Fitting a minibinder to a replication-associated protein

How does a small protein grip a surface that offers both backbone hydrogen-bonding groups along a strand and greasy side chains on a helix, with charged residues scattered around them? That is the problem posed by this site on a Replication-associated protein ORF2/G2P domain-containing protein from Pseudomonadota.

Target sequence, possibly a single domain: MLKNVAGIWFESKPAEDEWVVRTYQLGNGHKEAVISRPTVWQEVPPHLQQLFGDDWQQMADRDREEKADERREANRQRAARRAKTRVRRSVKVLGLDALLTLTYRENQTDLALCKRHMKEFVRRIRRALPGFVYVAAFERQKRGAWHVHMAVHALPRQLAAANGVKVKSFPVVLAIWRSVTGDLGGSINQKLRKRWSQRSVGKLAAYLSKYMLKAFEDGDDWSNRYSGSAGIEIPEAVRMRFRDAQLAELIGLVFDDVAAGPCELMTWLSRWGDVFFLSTEGPPIS

Starting binder, 63 residues: MKVELELKDGILKVRVYTTQDYVEFTLAFLDFAREHGLKNAGKAKVRNYVKDGKQVIDRYIKL

Predicted starting complex, target first:
């Protein structure tokens, strides 16, 4: 990438002698870390500056215009990847450990209708559960039918009715969905790996977040396939900068800081060794 | 570098004893995987712990 500052051209590149470590404390034993090369701006060598005069700016502008669709598509992909990360972290921060899959008796192909029904469902659920929070993704099945996948807190076993009588929660939740969907016949599938388990939270986070990239792959915007409670706050990273360090030294630092002891980690190392990612899957295995 | 390998049920377990060997082996494995069309080679479950006073790093790669 090139830019001009006060008549001097600069180019961006990954730093060769620096690393940035970002760590996230997401609560309930969920931690994440990223080690990456920062982007630095370097002055284009003086002998090459003459190639970037006024004529170069006009040529760069034409090239930018000709490749606008490619840049727009790349920006959509980056937005979907950021959304995937935000959904994953939202599920972890909220500690969502149950999955409700909302469906219809027949193949429902109208996404806008699914969204209206889900919004009404949430409104009614909050009357019975005022602290109800969720993160949801809309999945299109091969037949074109839409499913709503809602990450939620595991429901209490019973709810209090208006007269103080306690009733089982799942029949109430199902009845609300059926009432919202009317003649379309609603159904709910509830999946729990282990009730109130942080390992289930981690697996649910990974599962739900993939739909943000699937939306991009389907040619859609991730925001059309997402719904979630307002006001979800994700802690900012602790950021550390290192010069002349080796990646292995920084991985050791990250292991000691976020993953000390015998615990299961999900890791990823980029093809070129310039990005390392780590997440914990829950509290340490004792 | 000391590297111990075990393959069971389609999962390659790689055991190393330093983060330097972890990085070196993983990067070499990524080059090998690229050349042979193996997918998902960069992503793995890892356990990092101390056994008999020594650091142990186990990487579990699904093939």
């Amino acid at each position: 990438m090139l830019k001009n500052v006060a008549g001097i051209w600069f180019e961006s590149k990954p730093a060769e002698d620096e690393w940035v470590v970002r760590t996230y404390q997401l609560g309930n034993g969920h931690k994440e870390a990223v080690i990456s090369r920062p982007t630095v701006w370097q002055e284009v060598p003086p002998h090459l500056q003459q190639l970037f005069g006024d004529d170069w700016q006009q040529m760069a502008d034409r090239d930018r215009e000709e490749k606008a669709d490619e840049r727009r598509e790349a920006n959509r992909q980056r937005a979907a990847r950021r959304a995937k990360t935000r959904v994953r972290r939202s599920v972890k921060v909220l500690g969502l450990d149950a999955l409700l899959t909302l469906t219809y008796r027949e193949n429902q192909t109208d996404l806008a209708l699914c969204k209206r029904h889900m919004k009404e469902f949430v409104r009614r659920i909050r009357r019975a559960l005022p602290g109800f929070v969720y993160v949801a993704a809309f999945e299109r099945q091969k037949r074109g039918a839409w499913h709503v996948h809602m990450a939620v807190h595991a429901l209490p076993r019973q709810l209090a009715a208006a007269n103080g009588v306690k009733v089982k929660s799942f029949p109430v939740v199902l009845a609300i969905w059926r009432s919202v969907t009317g003649d379309l016949g609603g159904s709910i599938n509830q999946k729990l790996r282990k009730r109130w388990s942080q390992r289930s939270v981690g697996k649910l986070a990974a599962y739900l977040s993939k739909y943000m990239l699937k939306a991009f792959e389907d040619g859609d915007d991730w925001s059309n396939r997402y719904s979630g409670s307002a006001g979800i706050e994700i802690p900012e990273a602790v950021r550390m900068r290192f010069r002349d360090a080796q990646l292995a030294e920084l991985i050791g630092l990250v292991f000691d800081d976020v993953a000390a002891g015998p615990c299961e980690l999900m890791t990823w190392l980029s093809r070129w060794g310039d990005v390392f990612f780590l997440s914990t899957e829950g509290p340490p295995i004792s | 570098m000391k590297v111990e390998l075990e393959l069971k049920d389609g999962i390659l377990k790689v055991r190393v004893y330093t983060t330097q060997d972890y990085v070196e082996f993983t990067l070499a494995f990524l080059d090998f995987a690229r050349e042979h069309g193996l997918k998902n080679a960069g992503k793995a479950k890892v356990r990092n712990y101390v056994k008999d006073g020594k650091q142990v790093i186990d990487r579990y790669i699904k093939l």

Nothing here is measured in a lab: every structure and every effect comes from computation.

At the start, the binder's third strand pairs with target residues Leu265 to Leu269, while its helix lies against target Ala248, Ile251 and Phe255. All mutations are in the binder. Each design is built on and compared with the reference, the best design up to that point.

1. Problem: Any predicted binding penalty from p.Val46Ile? Solution: Yes, a penalty. Isoleucine keeps valine's backbone bond to target Leu265 and its contacts with Leu265 and Thr267. The binder's helix, however, trades its hold on target Ala248 through Thr19 and Gln20 for other contacts. The extra carbon may crowd the interface, though the contacts do not establish this.

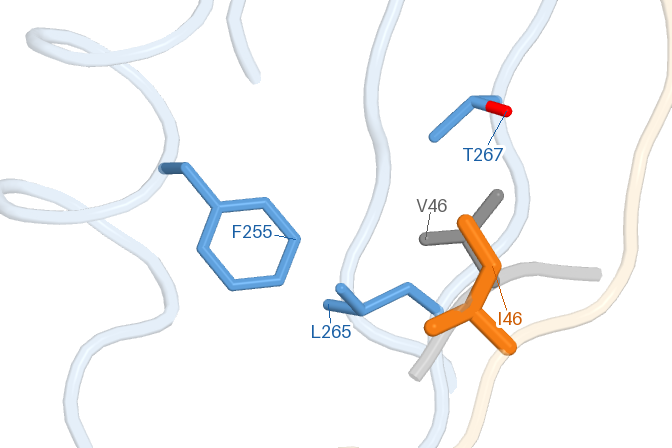
p.Val46Ile near target Phe255, Leu265 and Thr267, with the old side chain gray, the new one orange and target residues blue. Here and below, any dashes link polar atoms that lie close in one sampled model; the discussion ignores those that don't recur across predictions.

2. Problem: If we introduce p.Leu27Phe, does predicted binding go down? Solution: Yes, it drops. Leucine touches target Leu269; the ring also reaches Leu247, Ala248 and Ile251, while binder Thr19 and Gln20 again leave Ala248. Touching more residues need not mean fitting better, and the ring may be too bulky for this helix position.

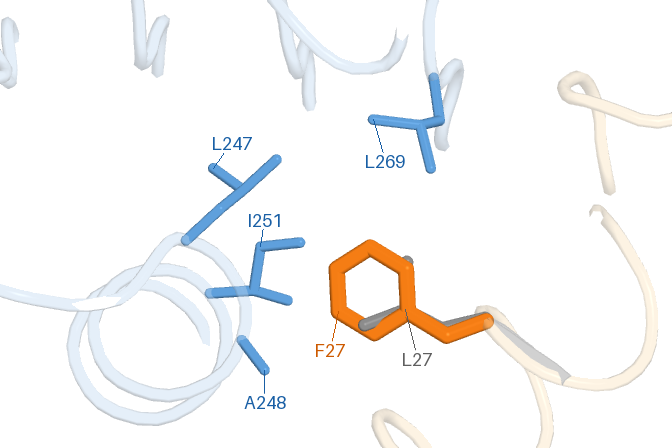
p.Leu27Phe with target Leu247, Ala248, Ile251 and Leu269, the old binder overlaid on the new pose.

3. Problem: Do p.Tyr22Trp and p.Val46Tyr improve modelled recognition of the target? Solution: No, recognition worsens. The binder docks differently. Position 22 exchanges target Ile251, Phe276 and a hydrogen bond to Thr267 for Phe255, and position 46 moves its backbone bond from target Leu265 to Cys263. Two enlarged side chains probably disturb the strand pairing, but neither can be blamed alone.

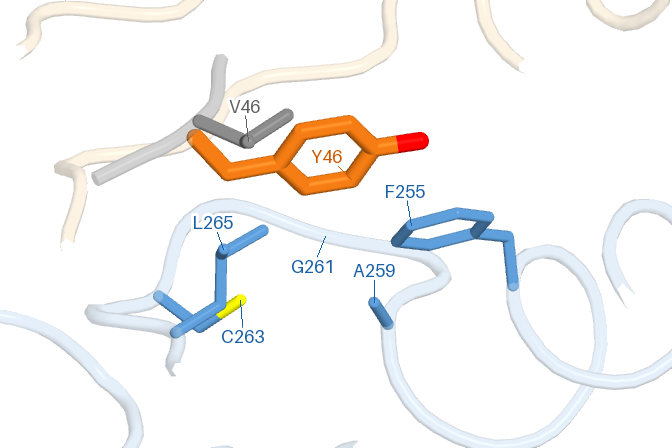
p.Val46Tyr with target Phe255, Ala259, Cys263 and Leu265, the old binder overlaid on the new pose.

4. Problem: Would p.Ala44Pro make a stronger or weaker candidate for binding? Solution: Far weaker, by prediction. Alanine's backbone hydrogen-bonds to target Thr267, whereas the proline variant cannot be placed reliably. Proline lacks an amide hydrogen and fits strands poorly, so it likely breaks the pairing.

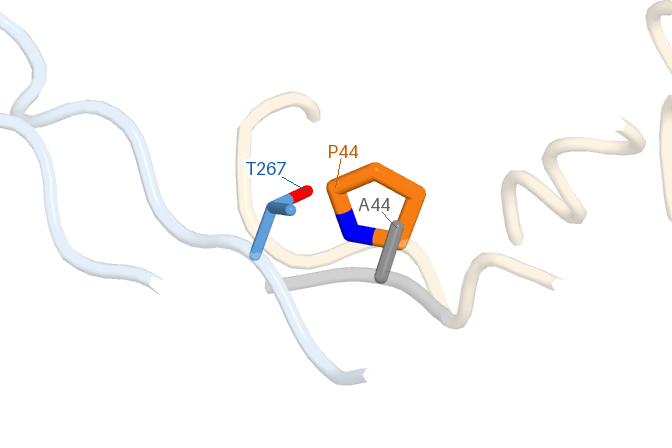
p.Ala44Pro beside target Thr267.

5. Problem: Any computed binding penalty from p.Lys43Glu? Solution: None; it's a bonus, and this design becomes the reference. Both side chains rest against target Met266. Binder Thr19 and Gln20 leave target Ala248, and Thr19 now meets Gly252 and hydrogen-bonds to Asp256. An acid may suit this arginine- and lysine-rich target, although no new salt bridge supports that idea.

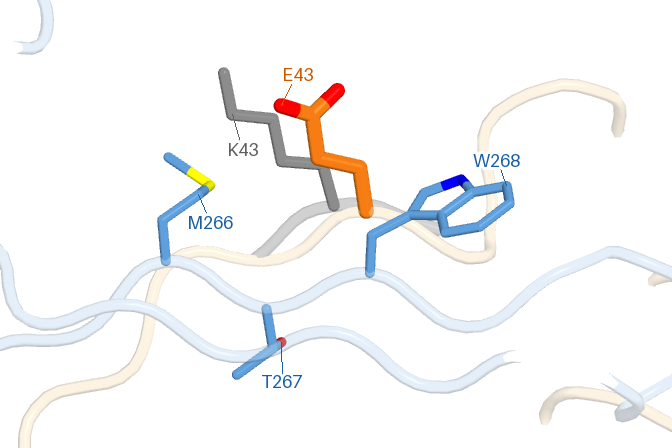
p.Lys43Glu near target Met266, Thr267 and Trp268.

6. Problem: If we introduce p.Leu30Val and p.Asn48Gln, does expected binding go down? Solution: No, it holds steady, and the reference stays. Valine still meets target Leu269 and Arg271. Glutamine keeps asparagine's hydrogen bonds to the target backbone at Ala259, Gly261 and Cys263, and adds contact with Ala259. Preserved chemistry plausibly explains the tie.

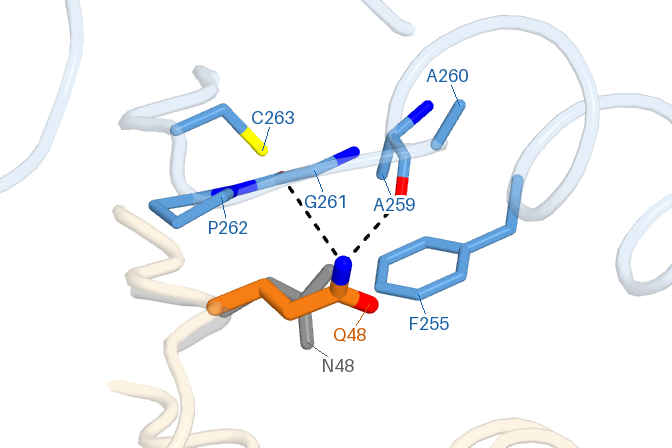
p.Asn48Gln beside target Phe255 and the stretch from Ala259 to Cys263.

7. Problem: Do p.Leu5Met and p.Tyr22Phe improve predicted recognition? Solution: Yes, recognition improves, and both are carried forward. Position 5 has no lasting target contact, either ring at 22 leans on target Phe255, and binder Ala44 loses one hydrogen bond to target Thr267. Removing a hydroxyl may suit the greasy surroundings, but the two mutations are not separated.

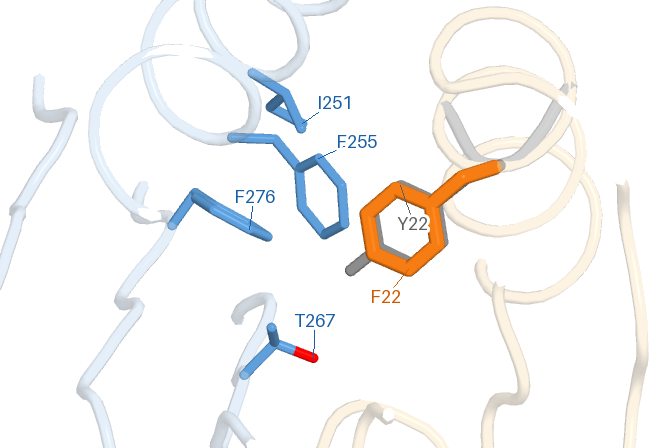
p.Tyr22Phe among target Ile251, Phe255, Thr267 and Phe276.

8. Problem: Would p.Lys45Val with p.Gln55Arg make a stronger or weaker candidate? Solution: Stronger, the prediction suggests, making this the new reference. Lys45 only grazes the target strand, whereas valine sits against target Glu264. Gln55 skims target Phe255, whereas arginine forms a salt bridge with Asp256. These gains apparently outweigh the contacts lost between binder Val46 and target Leu265, and binder Asn48 and target Phe255.

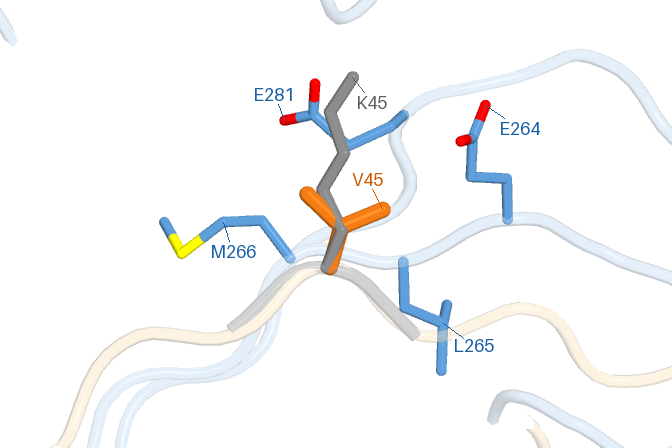
p.Lys45Val near target Glu264, Leu265, Met266 and Glu281.

9. Problem: Any predicted binding penalty from p.Tyr17Arg and p.Val45Lys? Solution: None, and no bonus either, so neither is kept. Loop position 17 makes no persistent target contact with either residue. The restored lysine gives up target Glu264 and just brushes Leu265 and Met266.

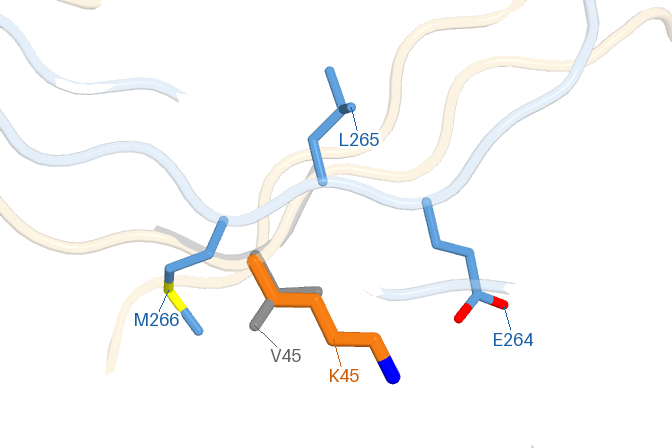
p.Val45Lys near target Glu264, Leu265 and Met266.

10. Problem: If we introduce p.Val3Ile and p.Val45Lys, does modelled binding go down? Solution: No, it holds steady, and the reference stands. Position 3 remains outside the interface, and lysine again lets go of target Glu264. Binder Val46 regains target Leu265 while binder Thr19 loses Phe255, possibly an even trade.

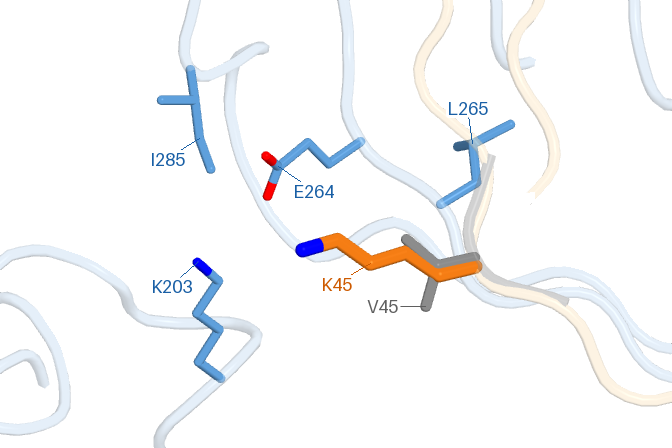
p.Val45Lys with target Lys203, Glu264, Leu265 and Ile285.

11. Problem: Does p.Val45Lys alone improve computed recognition? Solution: No; recognition is essentially unaffected, and valine stays. The same contacts are traded as in design 10. Because this variant keeps Arg55 without Val45, it points to the arginine, and probably its bridge to target Asp256, as the main source of design 8's gain.

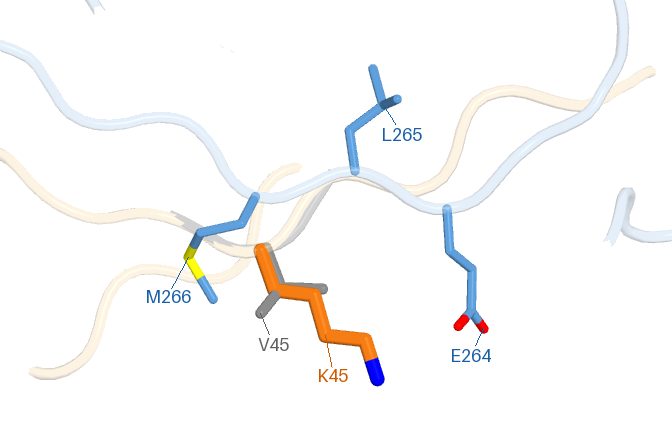
p.Val45Lys beside target Glu264, Leu265 and Met266.

12. Problem: Would p.Arg47Phe make a stronger or weaker candidate? Solution: Weaker, in the model, so arginine stays. Both residues lie against target Glu264, though binder Val45 loses its contact there and Val46 regains target Leu265. Arginine forms a salt bridge with Glu264 in the starting design. None is evident in the reference, but a positive charge probably still suits this acid better than a ring does.

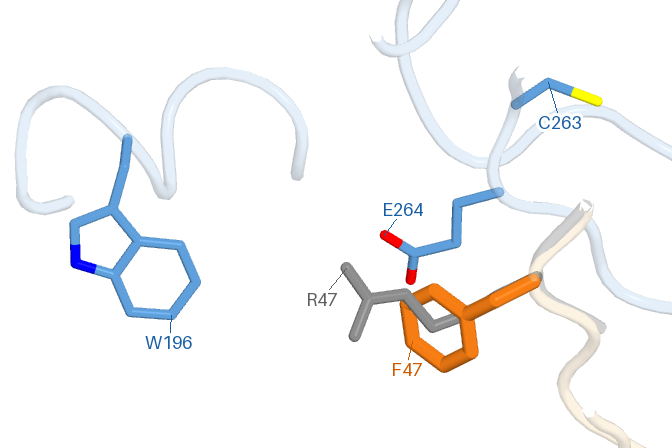
p.Arg47Phe near target Trp196, Cys263 and Glu264.

13. Problem: Any expected binding penalty from p.His36Asn and p.Val45Lys? Solution: None, and no bonus either; the reference is unchanged. Neither residue at helix position 36 engages the target consistently, and lysine swaps target Glu264 for a glancing touch on Leu265.

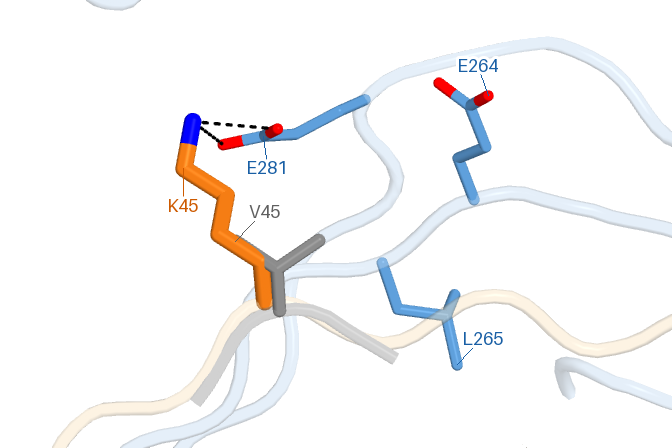
p.Val45Lys near target Glu264, Leu265 and Glu281.

14. Problem: If we introduce p.Arg47Met and p.Arg55Thr, does predicted binding go down? Solution: Yes, it drops sharply, and both are discarded. Methionine meets target Pro262 instead of Glu264, and threonine loses the bridge to target Asp256. The binder slides, with its Leu30 and Arg34 losing interactions with target Arg271. Removing both charges plausibly unmoors it, though each one's share is unknown.

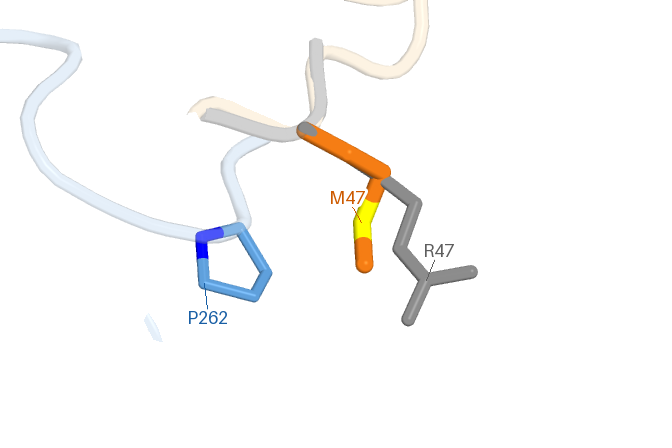
p.Arg47Met with target Pro262, the old binder overlaid on the new pose.

15. Problem: Do p.Gly37Asn and p.Val45Lys improve modelled recognition? Solution: No; recognition is about the same, so neither is retained. Asparagine brings the binder's loop into faint contact with target Arg271, and this time lysine leaves Glu264 for a salt bridge with target Glu281. A new bridge evidently does not guarantee a gain.

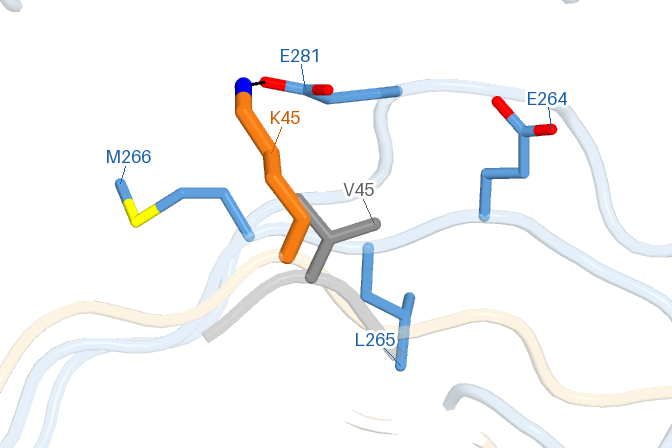
p.Val45Lys among target Glu264, Leu265, Met266 and Glu281.

16. Problem: Would p.His36Asn with p.Gly37Asn make a stronger or weaker candidate? Solution: Neither; it is predicted to be equivalent, and the reference stays. Both original residues lie outside the interface, and only Asn37 comes within grazing distance of target Arg271, presumably too little to matter.

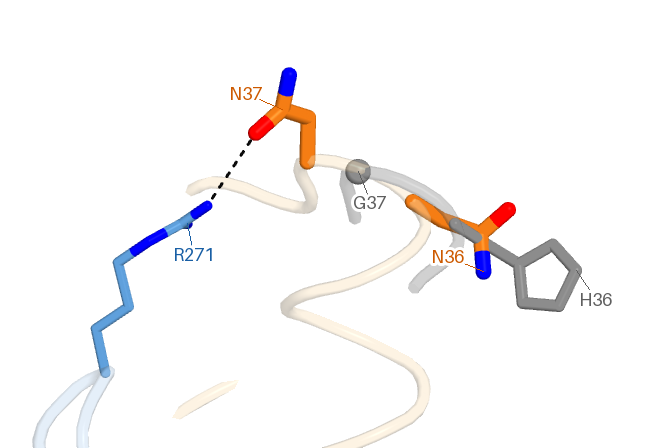
p.Gly37Asn and p.His36Asn, shown with target Arg271.

17. Problem: Any computed binding penalty from p.Phe22Asn and p.Arg47Glu? Solution: Yes, a large one, so neither is kept. Asparagine hardly reaches target Phe255, and glutamate leaves target Glu264 to brush Pro262. The binder shifts, bringing its Val23 and Thr26 onto Phe255. Lost ring packing and repulsion between acids are both plausible causes.

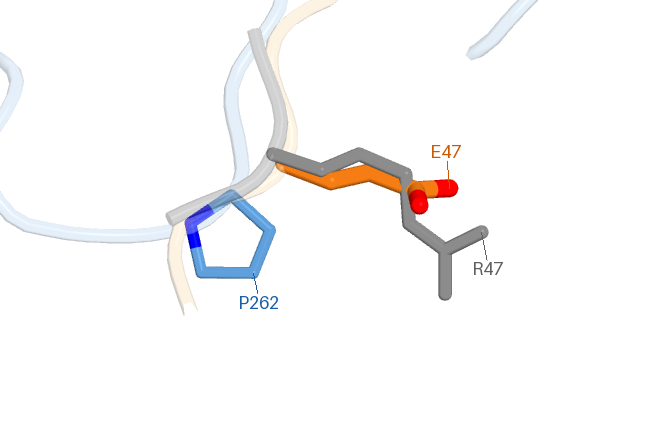
p.Arg47Glu with target Pro262, the old binder overlaid on the new pose.

The best design overall is design 8, which carries p.Leu5Met, p.Tyr22Phe, p.Lys43Glu, p.Lys45Val and p.Gln55Arg. It is predicted to be far better than the start, with a confidently modelled interface.

Final sequence: MKVEMELKDGILKVRVYTTQDFVEFTLAFLDFAREHGLKNAGEAVVRNYVKDGKRVIDRYIKL

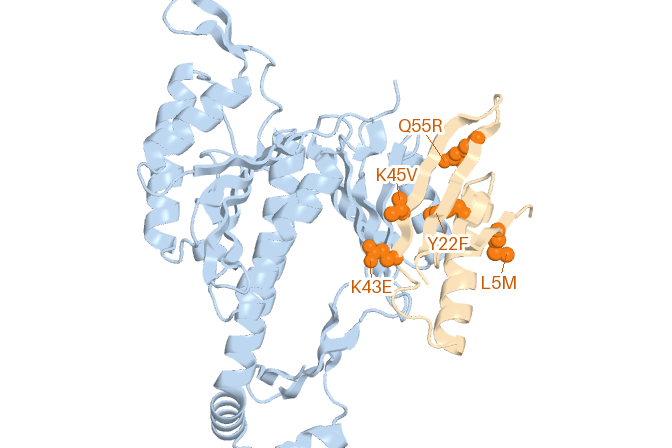
The whole final complex, with the target pale blue, the binder pale orange and side chains that differ from the start as orange spheres.

What does this target want? The predictions favor an unbroken binder strand whose Gly42, Ala44, Val46 and Asn48 pair with the backbone of target Leu269, Thr267, Leu265 and Cys263. They favor a hydrophobic face, with binder Phe22, Val46 and Ile57 around target Phe255, and Val23, Leu27 and Leu30 covering target Ala248, Ile251 and Leu269. Around it, they favor arginine at 47 beside target Glu264, arginine at 55 and hydrogen-bonding Thr19 at target Asp256, and glutamate over lysine at 43. Binder position 45 accepts valine or lysine, and the changes tried at 3, 17, 30, 36, 37 and 48 appear tolerated. The predictions argue against proline at 44, extra bulk at 27 or 46, removing the arginines, and combining a small polar residue at 22 with an acid at 47.